Mutating a nanobody against an archaeal TFIIB cyclin-like domain

The target is the transcription factor TFIIB cyclin-like domain-containing protein from a Nitrosopumilales archaeon.

Target sequence: MVIELDIRIPTVDPIKCIARIANQINLNQKIKQKAIKIMNAAIKSALSAGKSPMGLAASTLYLSCLINGCNNMGQTVFAQTAGVTEVTIRNICKNLRNHLDLS

Starting nanobody, numbered sequentially along the chain: QVQLVESGGGLVQAGGSLTLSCVASGRSFSIYSMGWFRQAPGKEREFVAAISYNGGSTNYADSVKGRFTISRDDAKNTVYLQMNSLKPEETAVYYCAAGLGDTIGPPLDEYDYWGQGTQVTVSS

The two are predicted to dock like this:
Amino acid sequence: MVIELDIRIPTVDPIKCIARIANQINLNQKIKQKAIKIMNAAIKSALSAGKSPMGLAASTLYLSCLINGCNNMGQTVFAQTAGVTEVTIRNICKNLRNHLDLS
Amino acid sequence: QVQLVESGGGLVQAGGSLTLSCVASGRSFSIYSMGWFRQAPGKEREFVAAISYNGGSTNYADSVKGRFTISRDDAKNTVYLQMNSLKPEETAVYYCAAGLGDTIGPPLDEYDYWGQGTQVTVSS
């Protein structure tokens, strides 16, 4: 009973992190859906292990914006919203681009 | 997987003009920022100019501002550097580089792909 309450260290779901960031900065559904596709591919390819869920979410959304053409949404916006660094976003994006077909 | 090939280098008189081109091959040119760096003999590679993936932002080193213009043509997967009023101290190998999205800053480690370089020689 009490020990169940001690599961206060839950695994953070990166898909939910995508939704949280996208809602916070008002990204449209097309951007969100593409980011989810990229995230699922990353999980299937074991590219998500050891990465911050917020960092992964910010990176997939940033890549989605680059692919779909979000104006005025740069690395800084996603980094600040997710509480990560731009370096984190660039490194995750490099890893995803090197191992996934993101067309 | 982006390969970059520079061209347009050569010998030019001081005060002259030269246009460098960099053709990118590979996927997704439209998500990359593009930059130009240069390296003079015995010196470290230094930032010259960069343009964001959508052309919406540019950045220039102070030493070239007003004389050099960077542009991109996504239909041709090409970035250009127009160099006017060239000075002898601008003699260097010029390198094309590709970064991600809105990366247009001077640090070399922000750029993931590099060309082989093209020599520019500005004579007195």
């Amino acid at each position: 009973m009490v020990i169940e309450l001690d599961i206060r260290i839950p695994t953070v779901d990166p898909i939910k992190c995508i939704a949280r960031i996208a809602n916070q900065i008002n990204l449209n559904q097309k951007i969100k859906q593409k980011a989810i596709k990229i995230m699922n591919a990353a999980i299937k390819s074991a590219l998500s292990a050891g990465k911050s869920p917020m960092g992964l979410a910010a990176s997939t959304l940033y890549l989605s914006c680059l692919i779909n053409g979000c104006n005025n949404m740069g690395q800084t916006v996603f980094a600040q919203t997710a509480g990560v660094t731009e370096v984190t976003i660039r490194n995750i994006c490099k890893n995803l681009r090197n191992h996934l077909d993101l067309s | 997987q982006v390969q970059l090939v520079e061209s347009g280098g050569g010998l030019v008189q001081a005060g002259g003009s030269l246009t460098l081109s960099c053709v990118a091959s590979g996927r997704s040119f439209s998500i990359y920022s593009m930059g130009w760096f240069r390296q003079a003999p015995g010196k470290e590679r230094e930032f010259v100019a960069a343009i964001s993936y959508n052309g919406g932002s540019t950045n220039y080193a102070d030493s070239v501002k007003g004389r050099f213009t960077i542009s991109r043509d996504d239909a041709k997967n090409t970035v250009y550097l127009q160099m006017n009023s060239l000075k002898p101290e601008e003699t260097a190998v010029y390198y094309c580089a590709a970064g991600l999205g809105d990366t247009i800053g001077p640090p070399l480690d922000e750029y993931d792909y590099w060309g082989q370089g093209t020599q520019v020689t500005v004579s007195s």

All structures and binding effects here are predictions from computed models, not measurements.

The first candidate changes the nanobody's Tyr32 to Ser in CDR1 and Tyr53 to Trp in CDR2. Tyr32 lies against the target's Arg97 and hydrogen-bonds to it, while Tyr53 rests on the target's Leu66. The candidate ranks higher and becomes the best design so far. Ser32 keeps the hydrogen bond, and Trp53 offers Leu66 a broader hydrophobic ring. Nearby, the nanobody's Ser28 and Asn54 gain hydrogen bonds to the target's Arg97 and Asn71, although its Asp112 loses salt bridges to Lys94 and Arg97. Since the mutations arrive together, neither can take the credit alone.

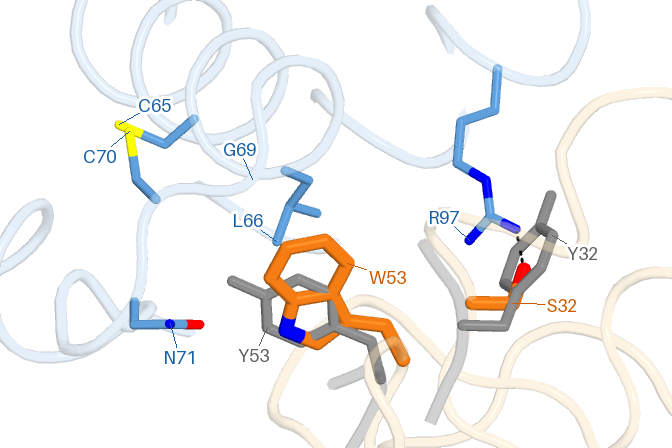
Tyr32 to Ser and Tyr53 to Trp near the target's Arg97 and Leu66, with old side chains gray, new ones orange and target residues blue. In every panel, a dashed line is a polar contact in that particular model; the discussion ignores those that don't recur across predictions.

Next comes Tyr113 to Phe in CDR3, where the tyrosine hydrogen-bonds to the target's Asn98. The modelled interface deteriorates, so Tyr113 stays. Phe113 only grazes Arg97 and Asn98, and a restored salt bridge from the nanobody's Asp112 to Arg97 does not compensate. Phenylalanine is tyrosine without the hydroxyl, which suggests that this polar group is what counts.

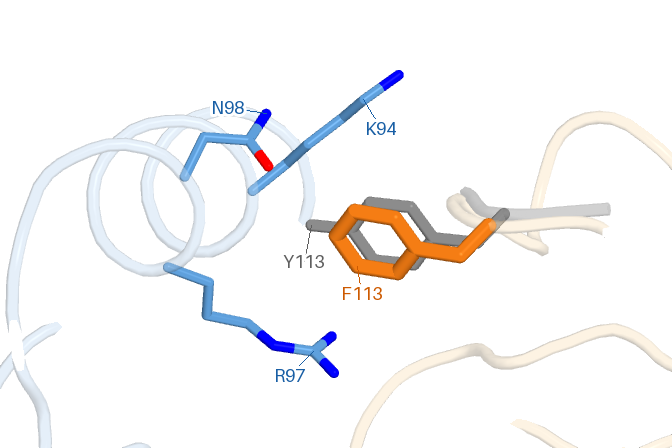
Tyr113 to Phe beside the target's Lys94, Arg97 and Asn98.

Also in CDR3, Glu110 to Tyr replaces a residue that lies against the target's Arg90, though by now without the salt bridge it had at the start. This mutation is predicted to stabilize the complex and joins Ser32 and Trp53 in the best design so far. Tyr110 also packs against Arg90, and an aromatic ring may suit arginine's flat, charged end better than an unpaired acid does. Other nanobody residues could contribute: Asp112 regains its salt bridge to Lys94, and Tyr113 and the Ser28 backbone engage Arg97, though Asp102 loses a hydrogen bond to Gln75.

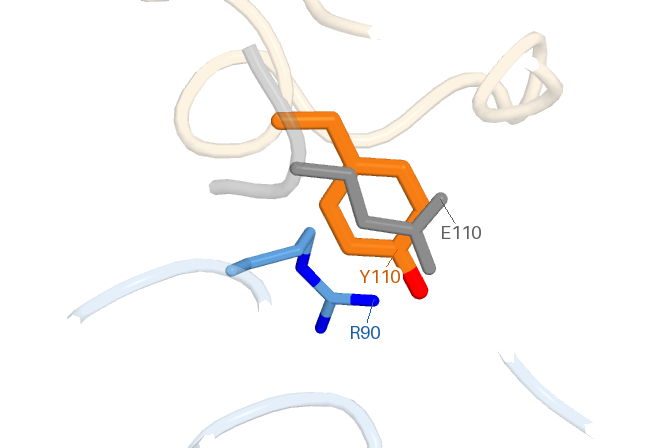
Glu110 to Tyr beside the target's Arg90.

Back in CDR1, Ser32 to Arg alters the side chain that hydrogen-bonds to the target's Arg97. The candidate ranks far lower and is dropped. Arg32 touches Arg97 but brings one positive charge close to another, and the backbone hydrogen bonds from the nanobody's Ser28 and Gly99 to Arg97 disappear. Repulsion probably unsettles the contacts gathered around this target residue.

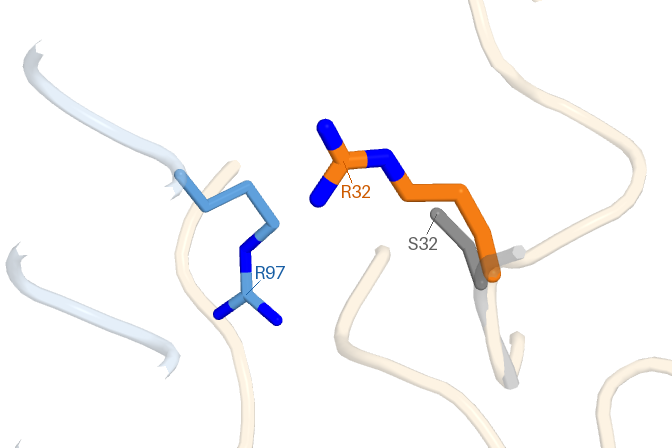
Ser32 to Arg beside the target's Arg97.

Asp112 to Trp, in CDR3, exchanges a residue that packs against the target's Lys94 and forms a salt bridge with it. The result ranks lower, and Asp112 remains. Trp112 spreads across Arg90 and Lys94 but cannot pair with either charge. This basic stretch of helix seems to prefer an acidic partner here to a large ring.

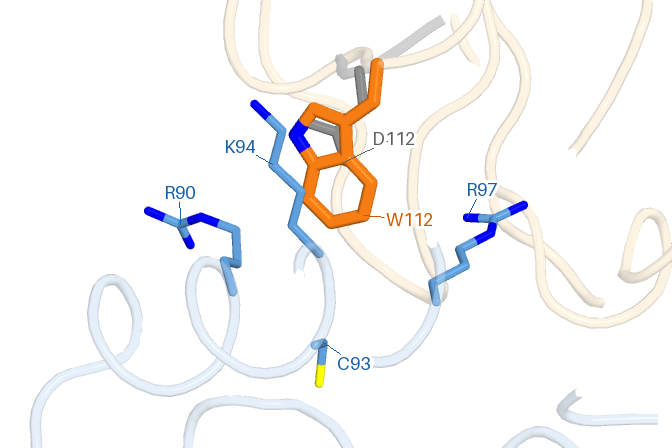
Asp112 to Trp among the target's Arg90, Cys93, Lys94 and Arg97.

Another candidate changes Ser32 to Trp, again at the CDR1 position that hydrogen-bonds to the target's Arg97. The modelled interface deteriorates sharply, so serine is kept. Trp32 leans on Arg97 without making the hydrogen bond. Tyrosine and serine both make that bond, whereas arginine and tryptophan do not, so the likely requirement is a hydroxyl that can accept it.

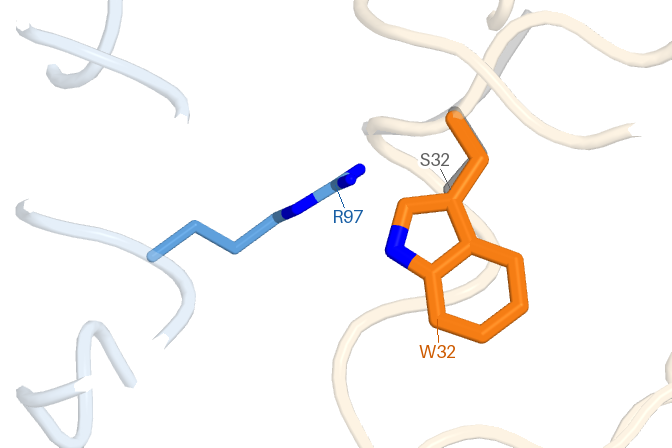
Ser32 to Trp beside the target's Arg97.

Ile31 to Met in CDR1 is then paired with Asn54 to Gln in CDR2. Ile31 sits on the target's Leu66 and Ile67, and Asn54 hydrogen-bonds to the target's Asn71. Together the mutations are predicted to destabilize the complex, and neither is retained. Met31 covers the same hydrophobic residues, but Gln54 only brushes Gly69 and Asn71, and the nanobody's Ser28 backbone and Tyr113 lose contacts with Arg97. The longer amide may overshoot its partner, or the flexible methionine may fit less snugly; this candidate cannot separate the two.

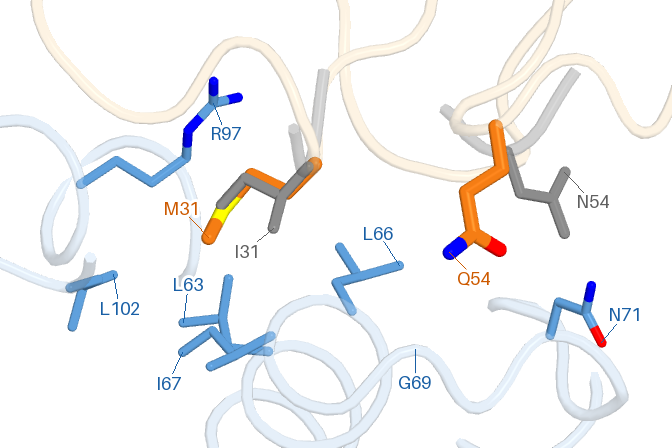
Ile31 to Met and Asn54 to Gln near the target's Leu66, Ile67, Gly69 and Asn71.

With Tyr113 to Ile, the CDR3 residue being replaced lies against the target's Arg97 and hydrogen-bonds to Asn98. This candidate ranks lower and is set aside. Ile113 hardly reaches either residue, and the nanobody's Asp112 switches its salt bridge from Lys94 to Arg97. As with phenylalanine, a purely hydrophobic side chain seems unable to stand in for the tyrosine's bond to Asn98.

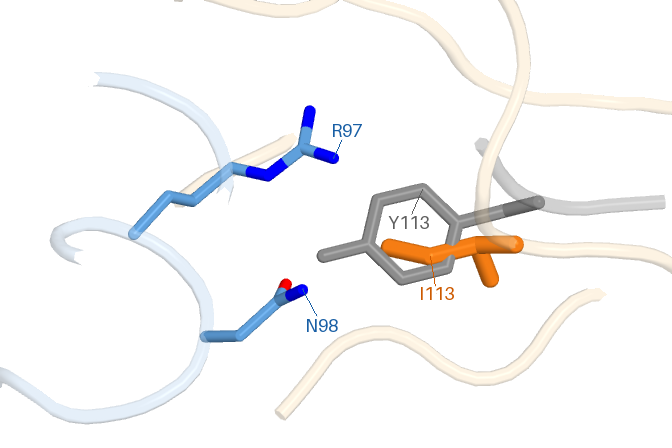
Tyr113 to Ile beside the target's Arg97 and Asn98.

Ile31 to Phe changes only the CDR1 residue resting on the target's Leu66 and Ile67. Strong destabilization is predicted, and Ile31 stays. Phe31 keeps both contacts and even reaches the target's Leu102, so the contacts do not explain the result. The rigid ring may be the wrong shape for this patch, a reminder that touching more of the target need not mean fitting it better.

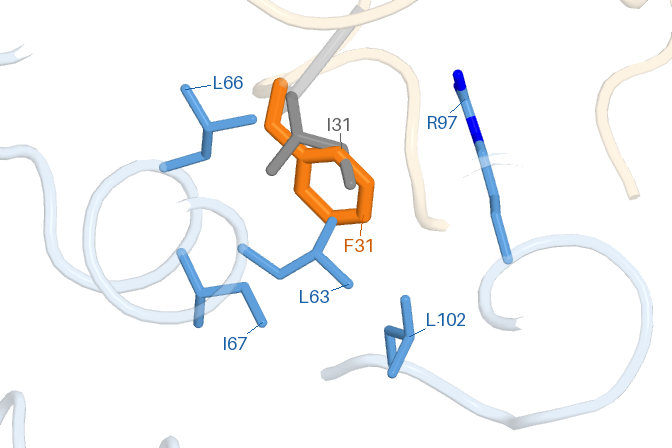
Ile31 to Phe among the target's Leu63, Leu66, Ile67, Arg97 and Leu102.

The next candidate combines Leu100 to Met with Gly101 to Ala in CDR3. Leu100 nestles among the target's Tyr62, Leu63, Leu66, Cys93 and Arg97, while Gly101 lightly contacts Tyr62 and Leu66. The pair ranks far lower and is discarded. The model finds no reliable binding arrangement, so new contacts cannot be described. Leucine's branched shape may be needed in this largely hydrophobic site, or the loop may need glycine's small size and backbone freedom.

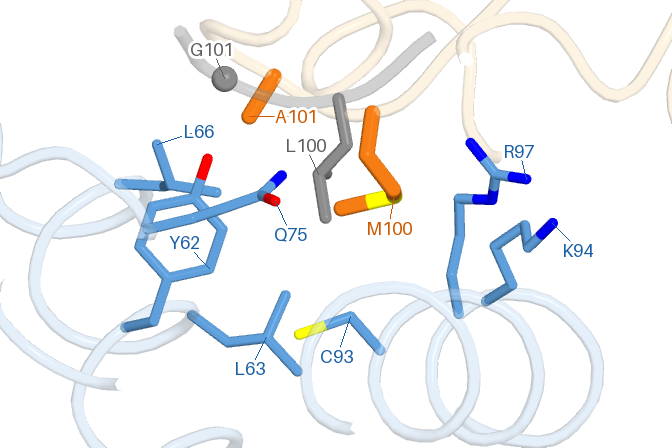
Leu100 to Met and Gly101 to Ala near the target's Tyr62, Leu63, Leu66, Cys93 and Arg97.

In CDR1, Ser28 to Gly accompanies Ile31 to Pro. The Ser28 backbone hydrogen-bonds to the target's Arg97, and Ile31 covers Leu66 and Ile67. A large loss of stability is predicted, so both residues stay as they are. The position of this nanobody on the target is too uncertain to read contacts from. Glycine loosens a backbone and proline constrains it, so either could distort the loop.

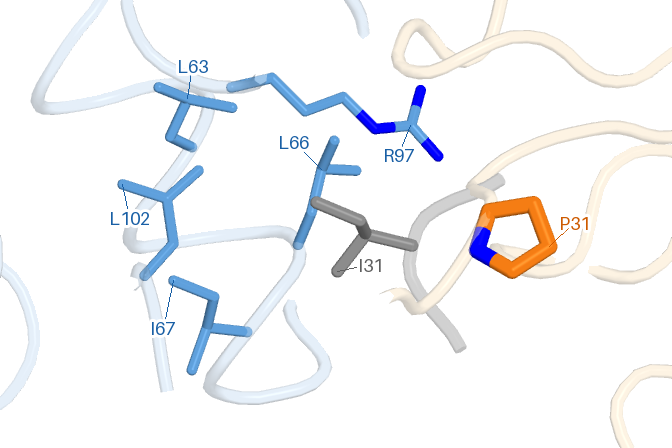
Ile31 to Pro, overlaid on the earlier design's pose, near the target's Leu66, Ile67 and Arg97.

Asp102 to Asn swaps an acid for its amide in CDR3. Asp102 hydrogen-bonds to the target's Tyr62 through both backbone and side chain, packs against Gly74 and hydrogen-bonds to the backbone of Gln75. The modelled interface deteriorates greatly, and the mutation is rejected. Asn102 retains only the backbone bond to Tyr62, and more distant contacts with Lys94 and Arg97 also go. Because the two residues are nearly the same size, the site probably needs the carboxylate, whose charged oxygens are strong hydrogen-bond acceptors.

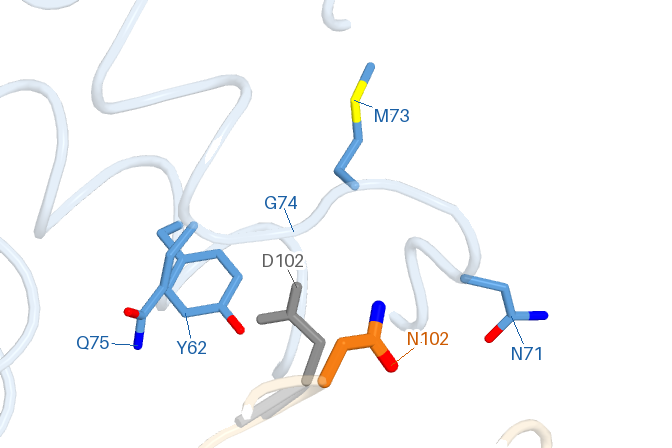
Asp102 to Asn among the target's Tyr62, Gly74 and Gln75.

Asp102 to Trp is then tried with Thr103 to Ser. Asp102 ties CDR3 to the target's Tyr62, Gly74 and Gln75, and Thr103 adds its own hydrogen bond to Gln75. This combination ranks far below the best design so far, which stands. Trp102 lies against Tyr62, Asn71, Asn72 and Met73 without the aspartate's hydrogen bonds, and Ser103 scarcely meets Gln75. Packing appears to be a poor substitute for this polar network, although the blame cannot be divided between the mutations.

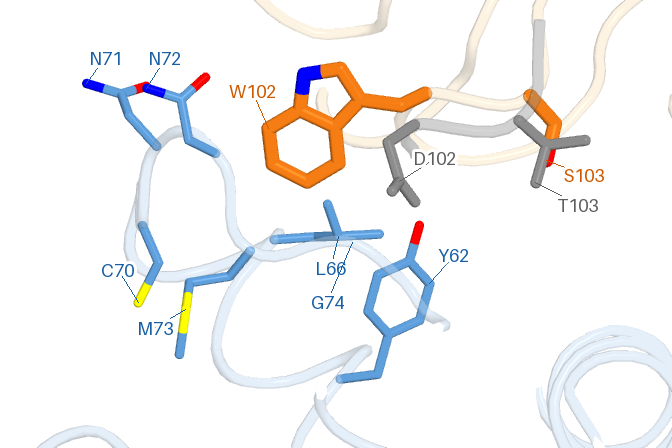
Asp102 to Trp and Thr103 to Ser near the target's Tyr62, Asn71, Asn72, Met73 and Gly74.

A related candidate carries Asp102 to Phe and Thr103 to Tyr, replacing the same CDR3 residues that hydrogen-bond to the target's Tyr62 and Gln75. It is predicted to destabilize the complex severely and is not adopted. No trustworthy placement on the target emerges. Losing the carboxylate is a plausible cause, given the asparagine result, and neighboring rings may also crowd the site.

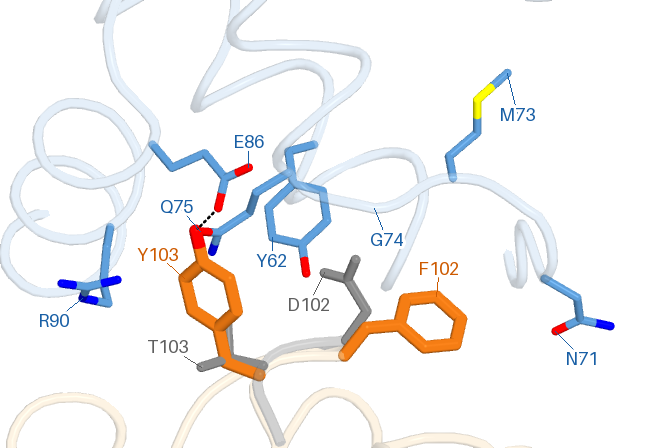
Asp102 to Phe and Thr103 to Tyr near the target's Tyr62, Gly74, Gln75 and Arg90.

Asp112 to Glu lengthens the CDR3 acid that forms a salt bridge with the target's Lys94. The ranking is essentially unchanged, so the best design so far keeps its aspartate. Glu112 still lies against Lys94 but trades the salt bridge for a hydrogen bond to Asn98. This suggests that the position suits an acidic side chain without depending on that particular ion pair.

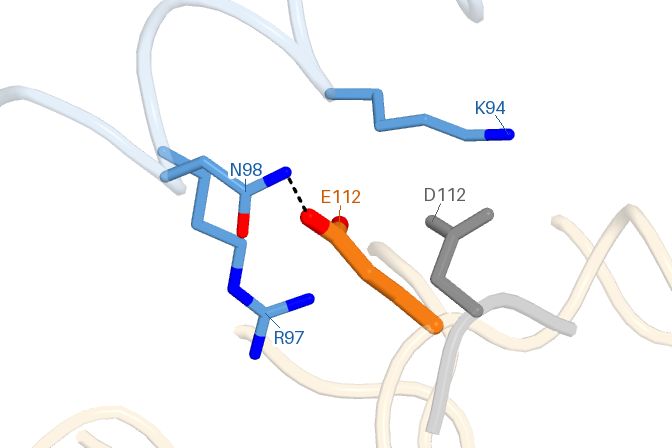
Asp112 to Glu beside the target's Lys94, Arg97 and Asn98.

Asp112 to Tyr and Tyr113 to Leu are made together in CDR3. Asp112 pairs with the target's Lys94, while Tyr113 rests on Arg97 and hydrogen-bonds to Asn98. The candidate ranks far lower and is not carried forward. Its binding geometry cannot be modelled with confidence. Removing the acid at 112 or the tyrosine at 113 is unfavorable in other candidates, so the two losses may compound here.

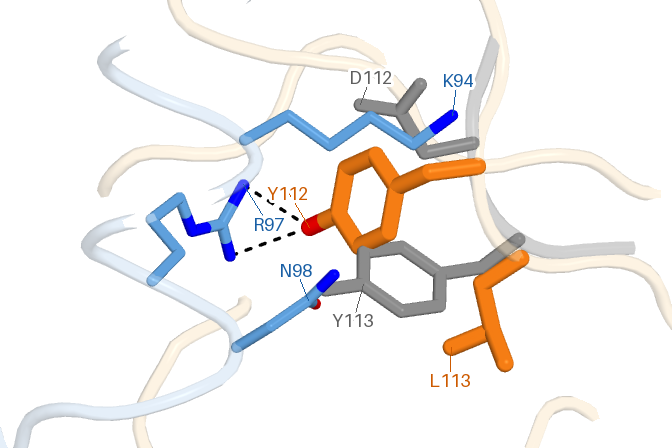
Asp112 to Tyr and Tyr113 to Leu near the target's Lys94, Arg97 and Asn98.

The best design overall carries Tyr32 to Ser, Tyr53 to Trp and Glu110 to Tyr. It ranks far higher than the starting nanobody, and its interface is predicted with confidence.

Final sequence: QVQLVESGGGLVQAGGSLTLSCVASGRSFSISSMGWFRQAPGKEREFVAAISWNGGSTNYADSVKGRFTISRDDAKNTVYLQMNSLKPEETAVYYCAAGLGDTIGPPLDYYDYWGQGTQVTVSS

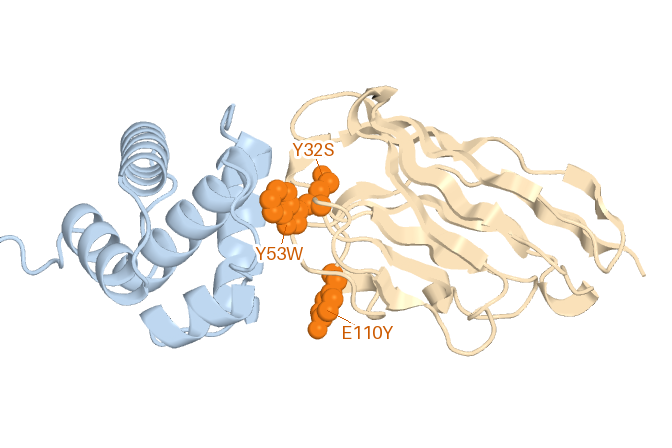
The whole final complex, with the target pale blue, the nanobody pale orange and the side chains that differ from the start as orange spheres.

The predictions favor a nanobody that covers the target's hydrophobic patch around Leu66 with Ile31, Trp53 and Leu100, and surrounds it with well-matched polar contacts. Asp102 supplies a carboxylate to the target's Tyr62 and the backbone of Gln75, supported by hydrogen bonds from Thr103 to Gln75 and from Asn54 to Asn71. The target's Arg97 favors a hydroxyl at nanobody position 32, alongside backbone bonds from Ser28 and Gly99. Along the same helix, Arg90 favors tyrosine over glutamate at position 110, Lys94 suits either acid at 112, and Asn98 favors the hydroxyl of Tyr113.

The predictions disfavor a positive charge facing the target's Arg97, tryptophan at nanobody positions 32 or 112, phenylalanine at 31, and the loss of Asp102 or Tyr113. The paired mutations at 28 and 31 and at 100 and 101 also argue for caution with those loop segments. Across this interface, extra packing is generally not predicted to repay the loss of a well-placed polar group.